# Nanobody edits against a YciI family protein from Nevskia

Target, the Nevskia YciI family protein: MKHFLVESTYLVPLATLETVRGAHRVYLQAGIDQGMVLCAGPQASGVGGVILVRGDSQETIEAFFASDPYVREGFARYRYVEFKPVLHAPLLADWTGAA

Starting nanobody, numbered sequentially along the chain: QVQLQESGGGLVQAGGSLRLSCAASGSISNILATGWYRQAPGKEREFVAGISRYGYIGYADSVKGRFTISRDNAKNTVYLQMNSLKPEDTAVYYCAVLKPIRLSSSGFPVGFEYYWGQGTQVTVSS

Predicted complex (target, then binder):
Amino acid sequence: MKHFLVESTYLVPLATLETVRGAHRVYLQAGIDQGMVLCAGPQASGVGGVILVRGDSQETIEAFFASDPYVREGFARYRYVEFKPVLHAPLLADWTGAA
Amino acid sequence: QVQLQESGGGLVQAGGSLRLSCAASGSISNILATGWYRQAPGKEREFVAGISRYGYIGYADSVKGRFTISRDNAKNTVYLQMNSLKPEDTAVYYCAVLKPIRLSSSGFPVGFEYYWGQGTQVTVSS
């Protein structure tokens, strides 16, 4: 089990991004419901978002995000940072420790 | 194979209301979200509203406050209540379900895929 911080960068104006933002959030919520995505949200700067996600490999995570409306439409570019969650709050033990 | 049956479309005057229904049958146990999309003549299909398996709801900004999505799990049916309809809402409305393409060895989805209904016409006269 591998863990990633995923940073998105918007490639279009916010008005264009908003045409698919609802669908994007429903997509991410489906990932949350399946236990892949821990949380996600827009960066305070407004230039992109952050997603915490787990899976078998970066390739599997990229395949998952290929159907994300932001990626599918070419409205955002995603960057993947793998990390090992060696320190975590107790409430996150299952998400951070799952093999 | 999942099957989607849309109903409730029709002709209505501006300011009026319609309720669309999407009944799902067949392979429904792994549906992760159900949504409504619409396509006006000469335009791309666009998201209208969606509801996730555990009840998260998203709306397009253009319909927020006027449209309400809801679900009856006993009937495997998702509804779109459309109030204060405008001529700009004229489109073919499609129900779509989001399902995993496959599961990885760890049991997590490897991508999601949409399955579409045939659509129902909504026409809003001025």

All structures here were computed, so every effect on binding is a prediction and not a measurement.

## p.Phe112Pro

In the binder's CDR3, Phe112 lay against target Tyr27, Ala30, Gly31 and Phe64, with a backbone hydrogen bond to Ser67. With proline there, the modelled interface deteriorated. The bond survived, but the smaller ring no longer reached Ala30 or Gly31, and binder Ser104 and Ser106 lost their bonds to target Asp56. Proline probably underfilled this hydrophobic patch and may have reshaped the loop.

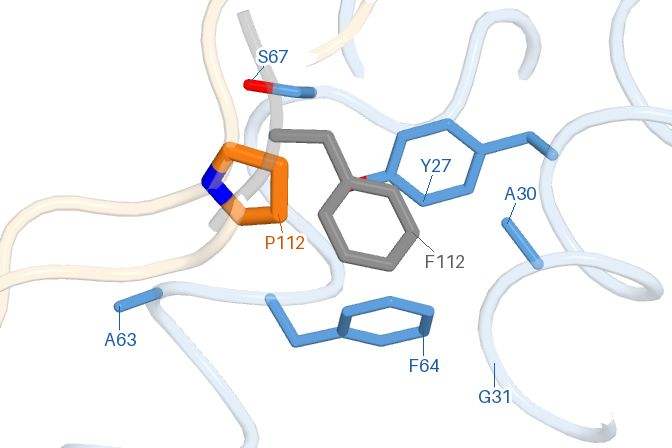
Binder edit p.Phe112Pro near target Tyr27, Ala30 and Phe64, with the old side chain gray, the new one orange and target residues blue. Throughout, dashed lines are the polar contacts of just the one model drawn; the text follows the consensus of the predictions, so the two can differ.

## p.Tyr56Gly

Tyr56 in the binder's CDR2 covered Arg25, Val26 and Gln29 on a target helix. The modelled interface deteriorated in the glycine mutant, which only grazed Gln29. New hydrogen bonds elsewhere, including to target Asp33, apparently could not make up for the surface the ring had buried.

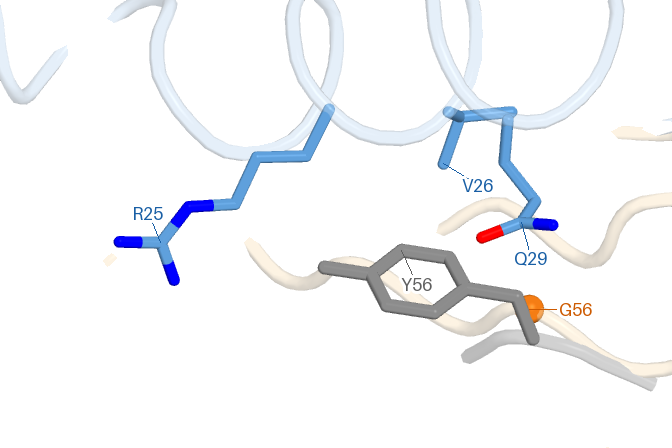
Binder edit p.Tyr56Gly beside target Arg25, Val26 and Gln29.

## p.Ser106Asn

The binder's CDR3 residue Ser106 hydrogen-bonded to Asp56 in a target loop. Asparagine left the modelled interface essentially unchanged. It also bonded to Asp56 and rested against it, so one small polar residue seemed to substitute for another. The working design kept serine.

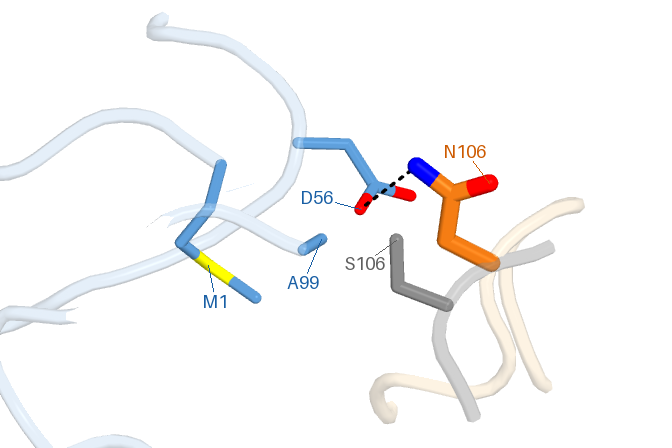
Binder edit p.Ser106Asn near target Met1 and Asp56.

## p.Phe108Trp

Also in CDR3, binder Phe108 sat among target Met1, Gly35, Met36 and Arg54. The modelled interface held steady with tryptophan, and the edit was not kept. The larger ring met the same residues, suggesting that phenylalanine already covered the useful surface.

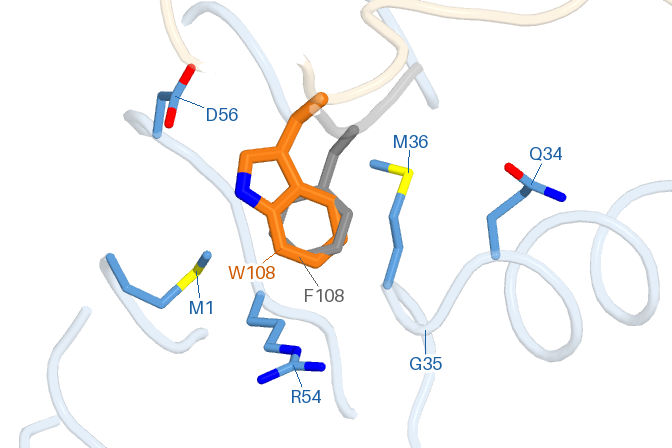
Binder edit p.Phe108Trp among target Met1, Gly35, Met36 and Arg54.

## p.Tyr56Trp

This mutant put tryptophan where binder Tyr56 lay across target Arg25, Val26 and Gln29. There was no clear change in the modelled interface, so tyrosine stayed. Tryptophan preserved those contacts, and the binder's framework gained contact with target Ala23 and Val26. Taken with the glycine mutant, this suggested that the site needed a broad side chain and accepted either ring.

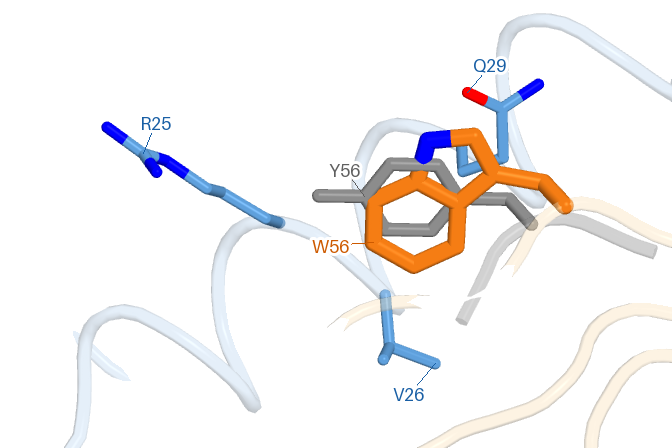
Binder edit p.Tyr56Trp against target Arg25, Val26 and Gln29.

## p.Ala33Phe

Ala33 in the binder's CDR1 made only faint contact with target Val26. Phenylalanine caused the modelled interface to deteriorate sharply. The mutant could not be placed reliably on the target, so its contacts were unknown. Plausibly the ring had no room between the nanobody and the helix.

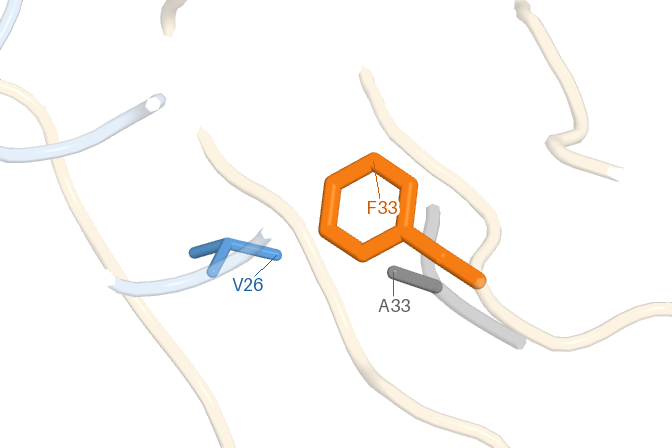
Binder edit p.Ala33Phe near target Val26.

## p.Gly50Gln

Binder Gly50, in CDR2, likewise just brushed target Val26. The modelled interface deteriorated severely with glutamine, and no dependable binding arrangement emerged. Glycine may have provided clearance for the helix, which a long polar side chain would have taken away.

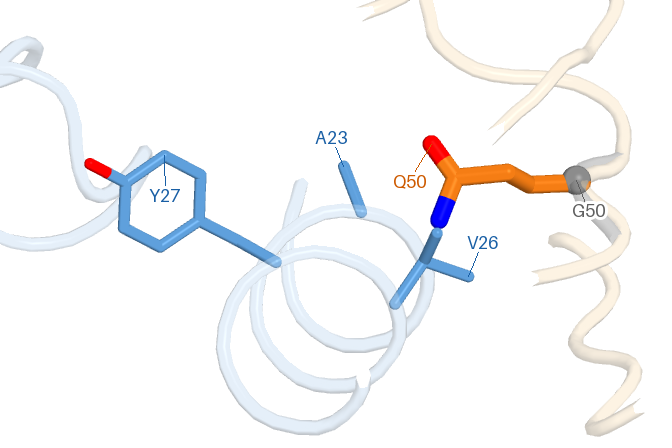
Binder edit p.Gly50Gln, overlaid on the earlier design's pose, near target Ala23, Val26 and Tyr27.

## p.Arg53Ser

Arg53 in the binder's CDR2 skimmed target Asp33 and Gln34. Swapping it for serine made little difference to the modelled interface, and arginine stayed. Serine retained a marginal contact with Asp33. Despite the nearby acid, the positive charge had apparently contributed little.

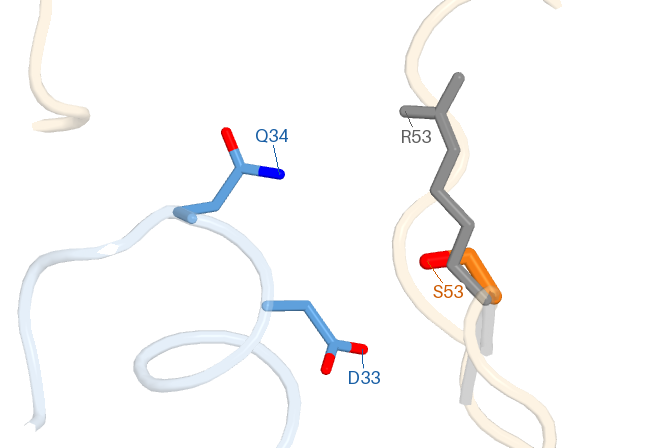
Binder edit p.Arg53Ser near target Asp33 and Gln34.

## p.Pro109Tyr

Binder Pro109, in CDR3, rested on target Gln34 and Met36. With tyrosine, the modelled interface improved, and this mutant became the working design. Tyr109 formed a backbone hydrogen bond to Gln34, while binder Phe108 gained contact with target Gln34 and Gly55, and binder Val110 with target Ala63. Some contacts were lost, including that of binder Leu32 with Gln34. Removing proline frees a backbone NH and relaxes the chain, which may have let the loop settle differently, though the ring could also have mattered.

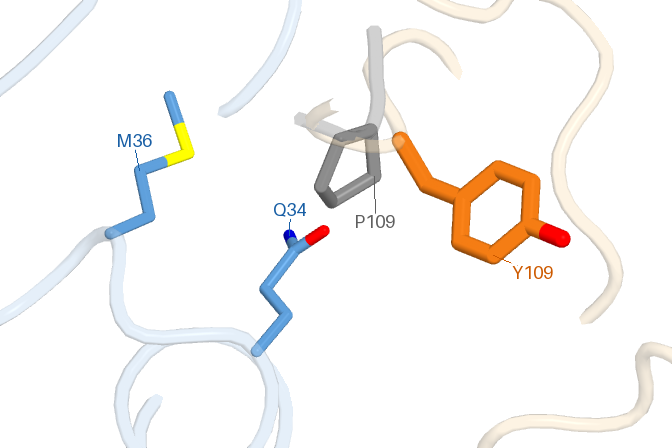
Binder edit p.Pro109Tyr beside target Gln34 and Met36.

## p.Tyr114Trp

Late in the binder's CDR3, Tyr114 lightly touched target Pro69 and Arg72. The modelled interface was about the same with tryptophan, which was not adopted. The new ring found no consistent partner, as might be expected at the rim of the site.

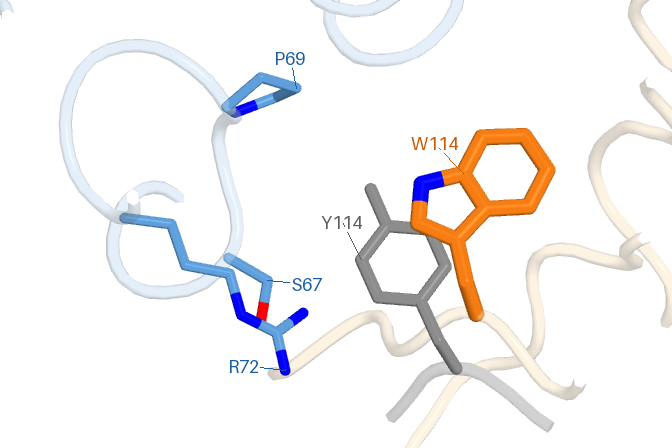
Binder edit p.Tyr114Trp near target Pro69 and Arg72.

## p.Arg102Thr

The binder's CDR3 residue Arg102 had only glancing contact with target Glu59 and Ala63. Threonine neither helped nor hurt the modelled interface appreciably, and the working design retained arginine. The shorter side chain made no lasting target contact, so arginine was probably doing little at this stage.

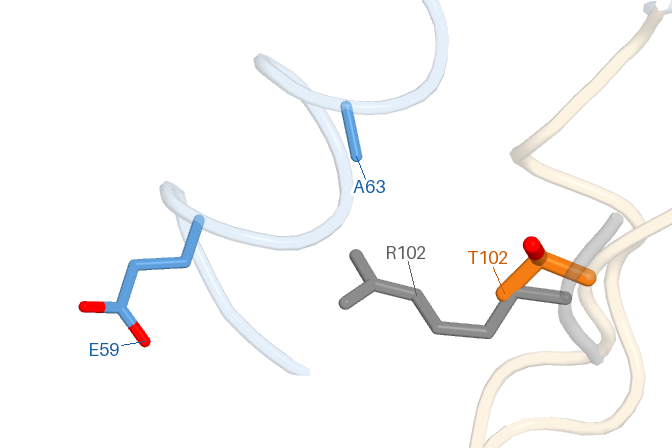
Binder edit p.Arg102Thr near target Glu59 and Ala63.

## p.Ser106Leu

In the working design, binder Ser106 now leaned on target Asp56 and bonded to it through the backbone. Leucine improved the modelled interface and was carried forward alongside Tyr109. It kept both interactions and also reached target Met1. Binder Ser104 regained a hydrogen bond to Asp56, while Ser105 lost one. Because a backbone bond needs no polar side chain, leucine could probably add hydrophobic contact at little cost. Asparagine, tried before the Tyr109 edit, had not engaged Met1 in this way.

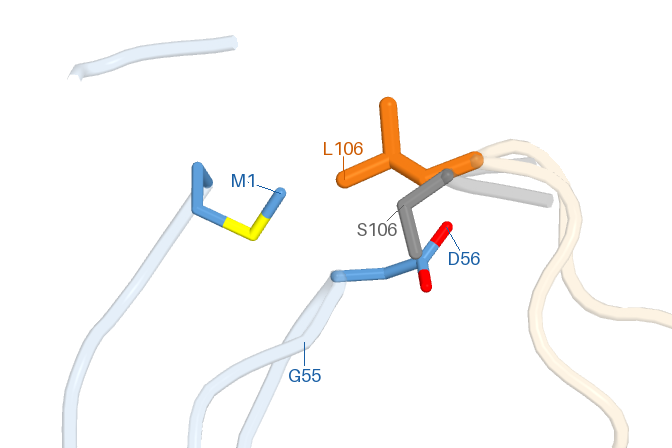
Binder edit p.Ser106Leu beside target Met1, Gly55 and Asp56.

## p.Tyr109Leu

Binder Tyr109 by now lay against target Gln34 as well as bonding to it through the backbone. The modelled interface deteriorated with leucine, so tyrosine remained. The bond persisted, but the additional Gln34 contact went, and binder Val110 lost its contact with target Thr60 and its backbone bond with Phe64. Removing proline was therefore unlikely to be the whole benefit of tyrosine, whose ring may have helped position the loop.

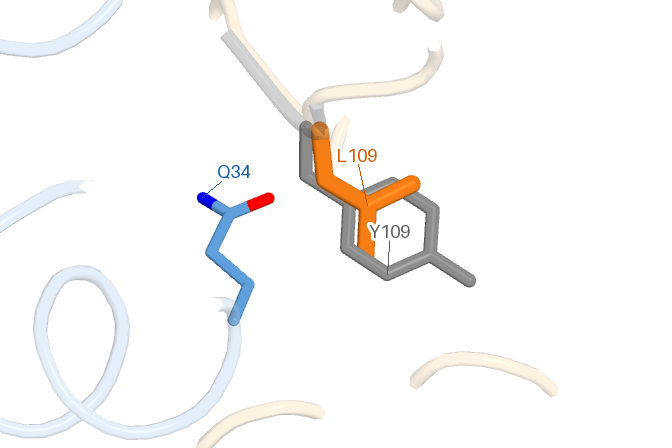
Binder edit p.Tyr109Leu beside target Gln34.

## p.Ser52His

Ser52 in the binder's CDR2 sat against target Gln29. Histidine brought a large deterioration in the modelled interface. Yet it touched Gln29, Ala30 and Asp33 and hydrogen-bonded to Asp33, while binder Tyr109 lost some contact with target Gln34. These contacts did not explain the size of the drop, although crowding against the helix was one possibility.

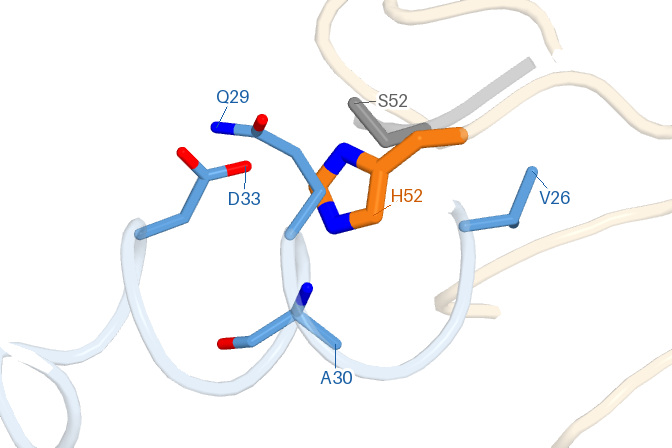
Binder edit p.Ser52His near target Gln29, Ala30 and Asp33.

## p.Leu32Phe

In the binder's CDR1, Leu32 touched target Ala30, having lost Gln34 when Tyr109 came in. The modelled interface improved with phenylalanine, which joined Leu106 and Tyr109 in the working design. The ring spanned Ala30 and Gln34, plausibly because the small alanine left room for a flat side chain.

CDR3 contacts shifted too. Binder Arg102 formed a salt bridge with target Glu59, binder Gly111 made a backbone bond with target Ala63, and binder Phe112 regained target Ala30. The Tyr109 and Val110 contacts lost with p.Tyr109Leu disappeared here as well, so they were evidently not indispensable.

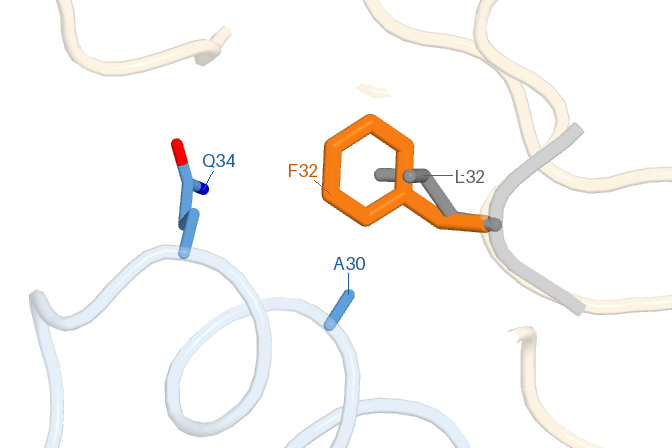
Binder edit p.Leu32Phe against target Ala30 and Gln34.

## p.Gly58Trp

Binder Gly58, in CDR2, was only marginally in contact with target Val26. With tryptophan the modelled interface deteriorated, and glycine was kept. The new ring lay on target Arg25 and Val26, but binder Tyr56 lost both, and binder Arg102 lost its salt bridge. Tryptophan seemed to compete for a surface that was already well covered.

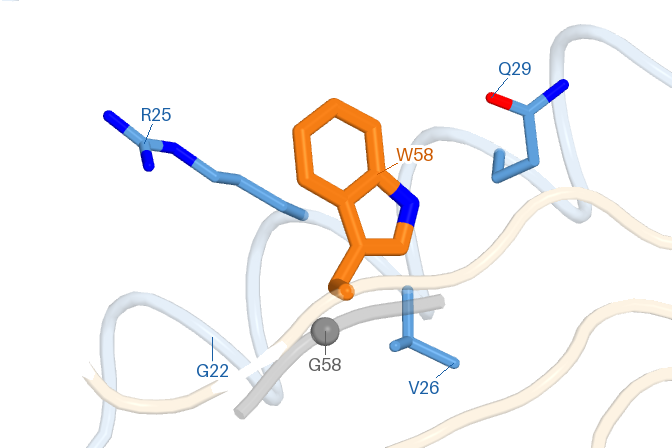
Binder edit p.Gly58Trp near target Arg25, Val26 and Gln29.

## The resulting design and what the predictions favor

The best design combined p.Leu32Phe + p.Ser106Leu + p.Pro109Tyr. Its modelled interface was confidently predicted and had improved greatly over the start.

Final nanobody: QVQLQESGGGLVQAGGSLRLSCAASGSISNIFATGWYRQAPGKEREFVAGISRYGYIGYADSVKGRFTISRDNAKNTVYLQMNSLKPEDTAVYYCAVLKPIRLSSLGFYVGFEYYWGQGTQVTVSS

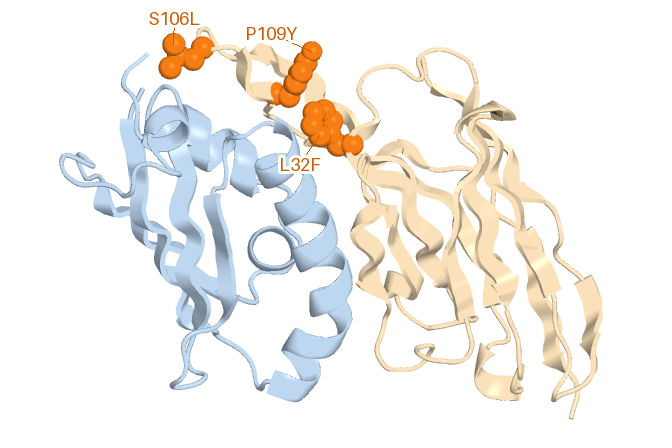
The whole final complex, with the target pale blue, the binder pale orange and side chains that differ from the start shown as orange spheres.

Along the target helix, the predictions favor broad aromatic side chains: phenylalanine at binder position 32 over target Ala30 and Gln34, tyrosine or tryptophan at 56 over Arg25, Val26 and Gln29, and phenylalanine at 112 against Tyr27, Ala30 and Phe64.

In CDR3 they favor leucine at 106 and an aromatic ring at 108 around target Met1, with tyrosine at 109 preferred to proline or leucine. Hydrogen bonds from this loop, largely through its backbone, anchor it to target Gln34, Asp56, Ala63 and Ser67. Binder positions 53, 102 and 114 tolerated the edits tried, although Arg102 was tested before its salt bridge formed.

The predictions argue against shrinking the rings at binder positions 56 and 112, and against adding bulk at Ala33, Gly50, Ser52 or Gly58. Those small residues face the target helix, and keeping them small appears to let the aromatic residues around them lie against it.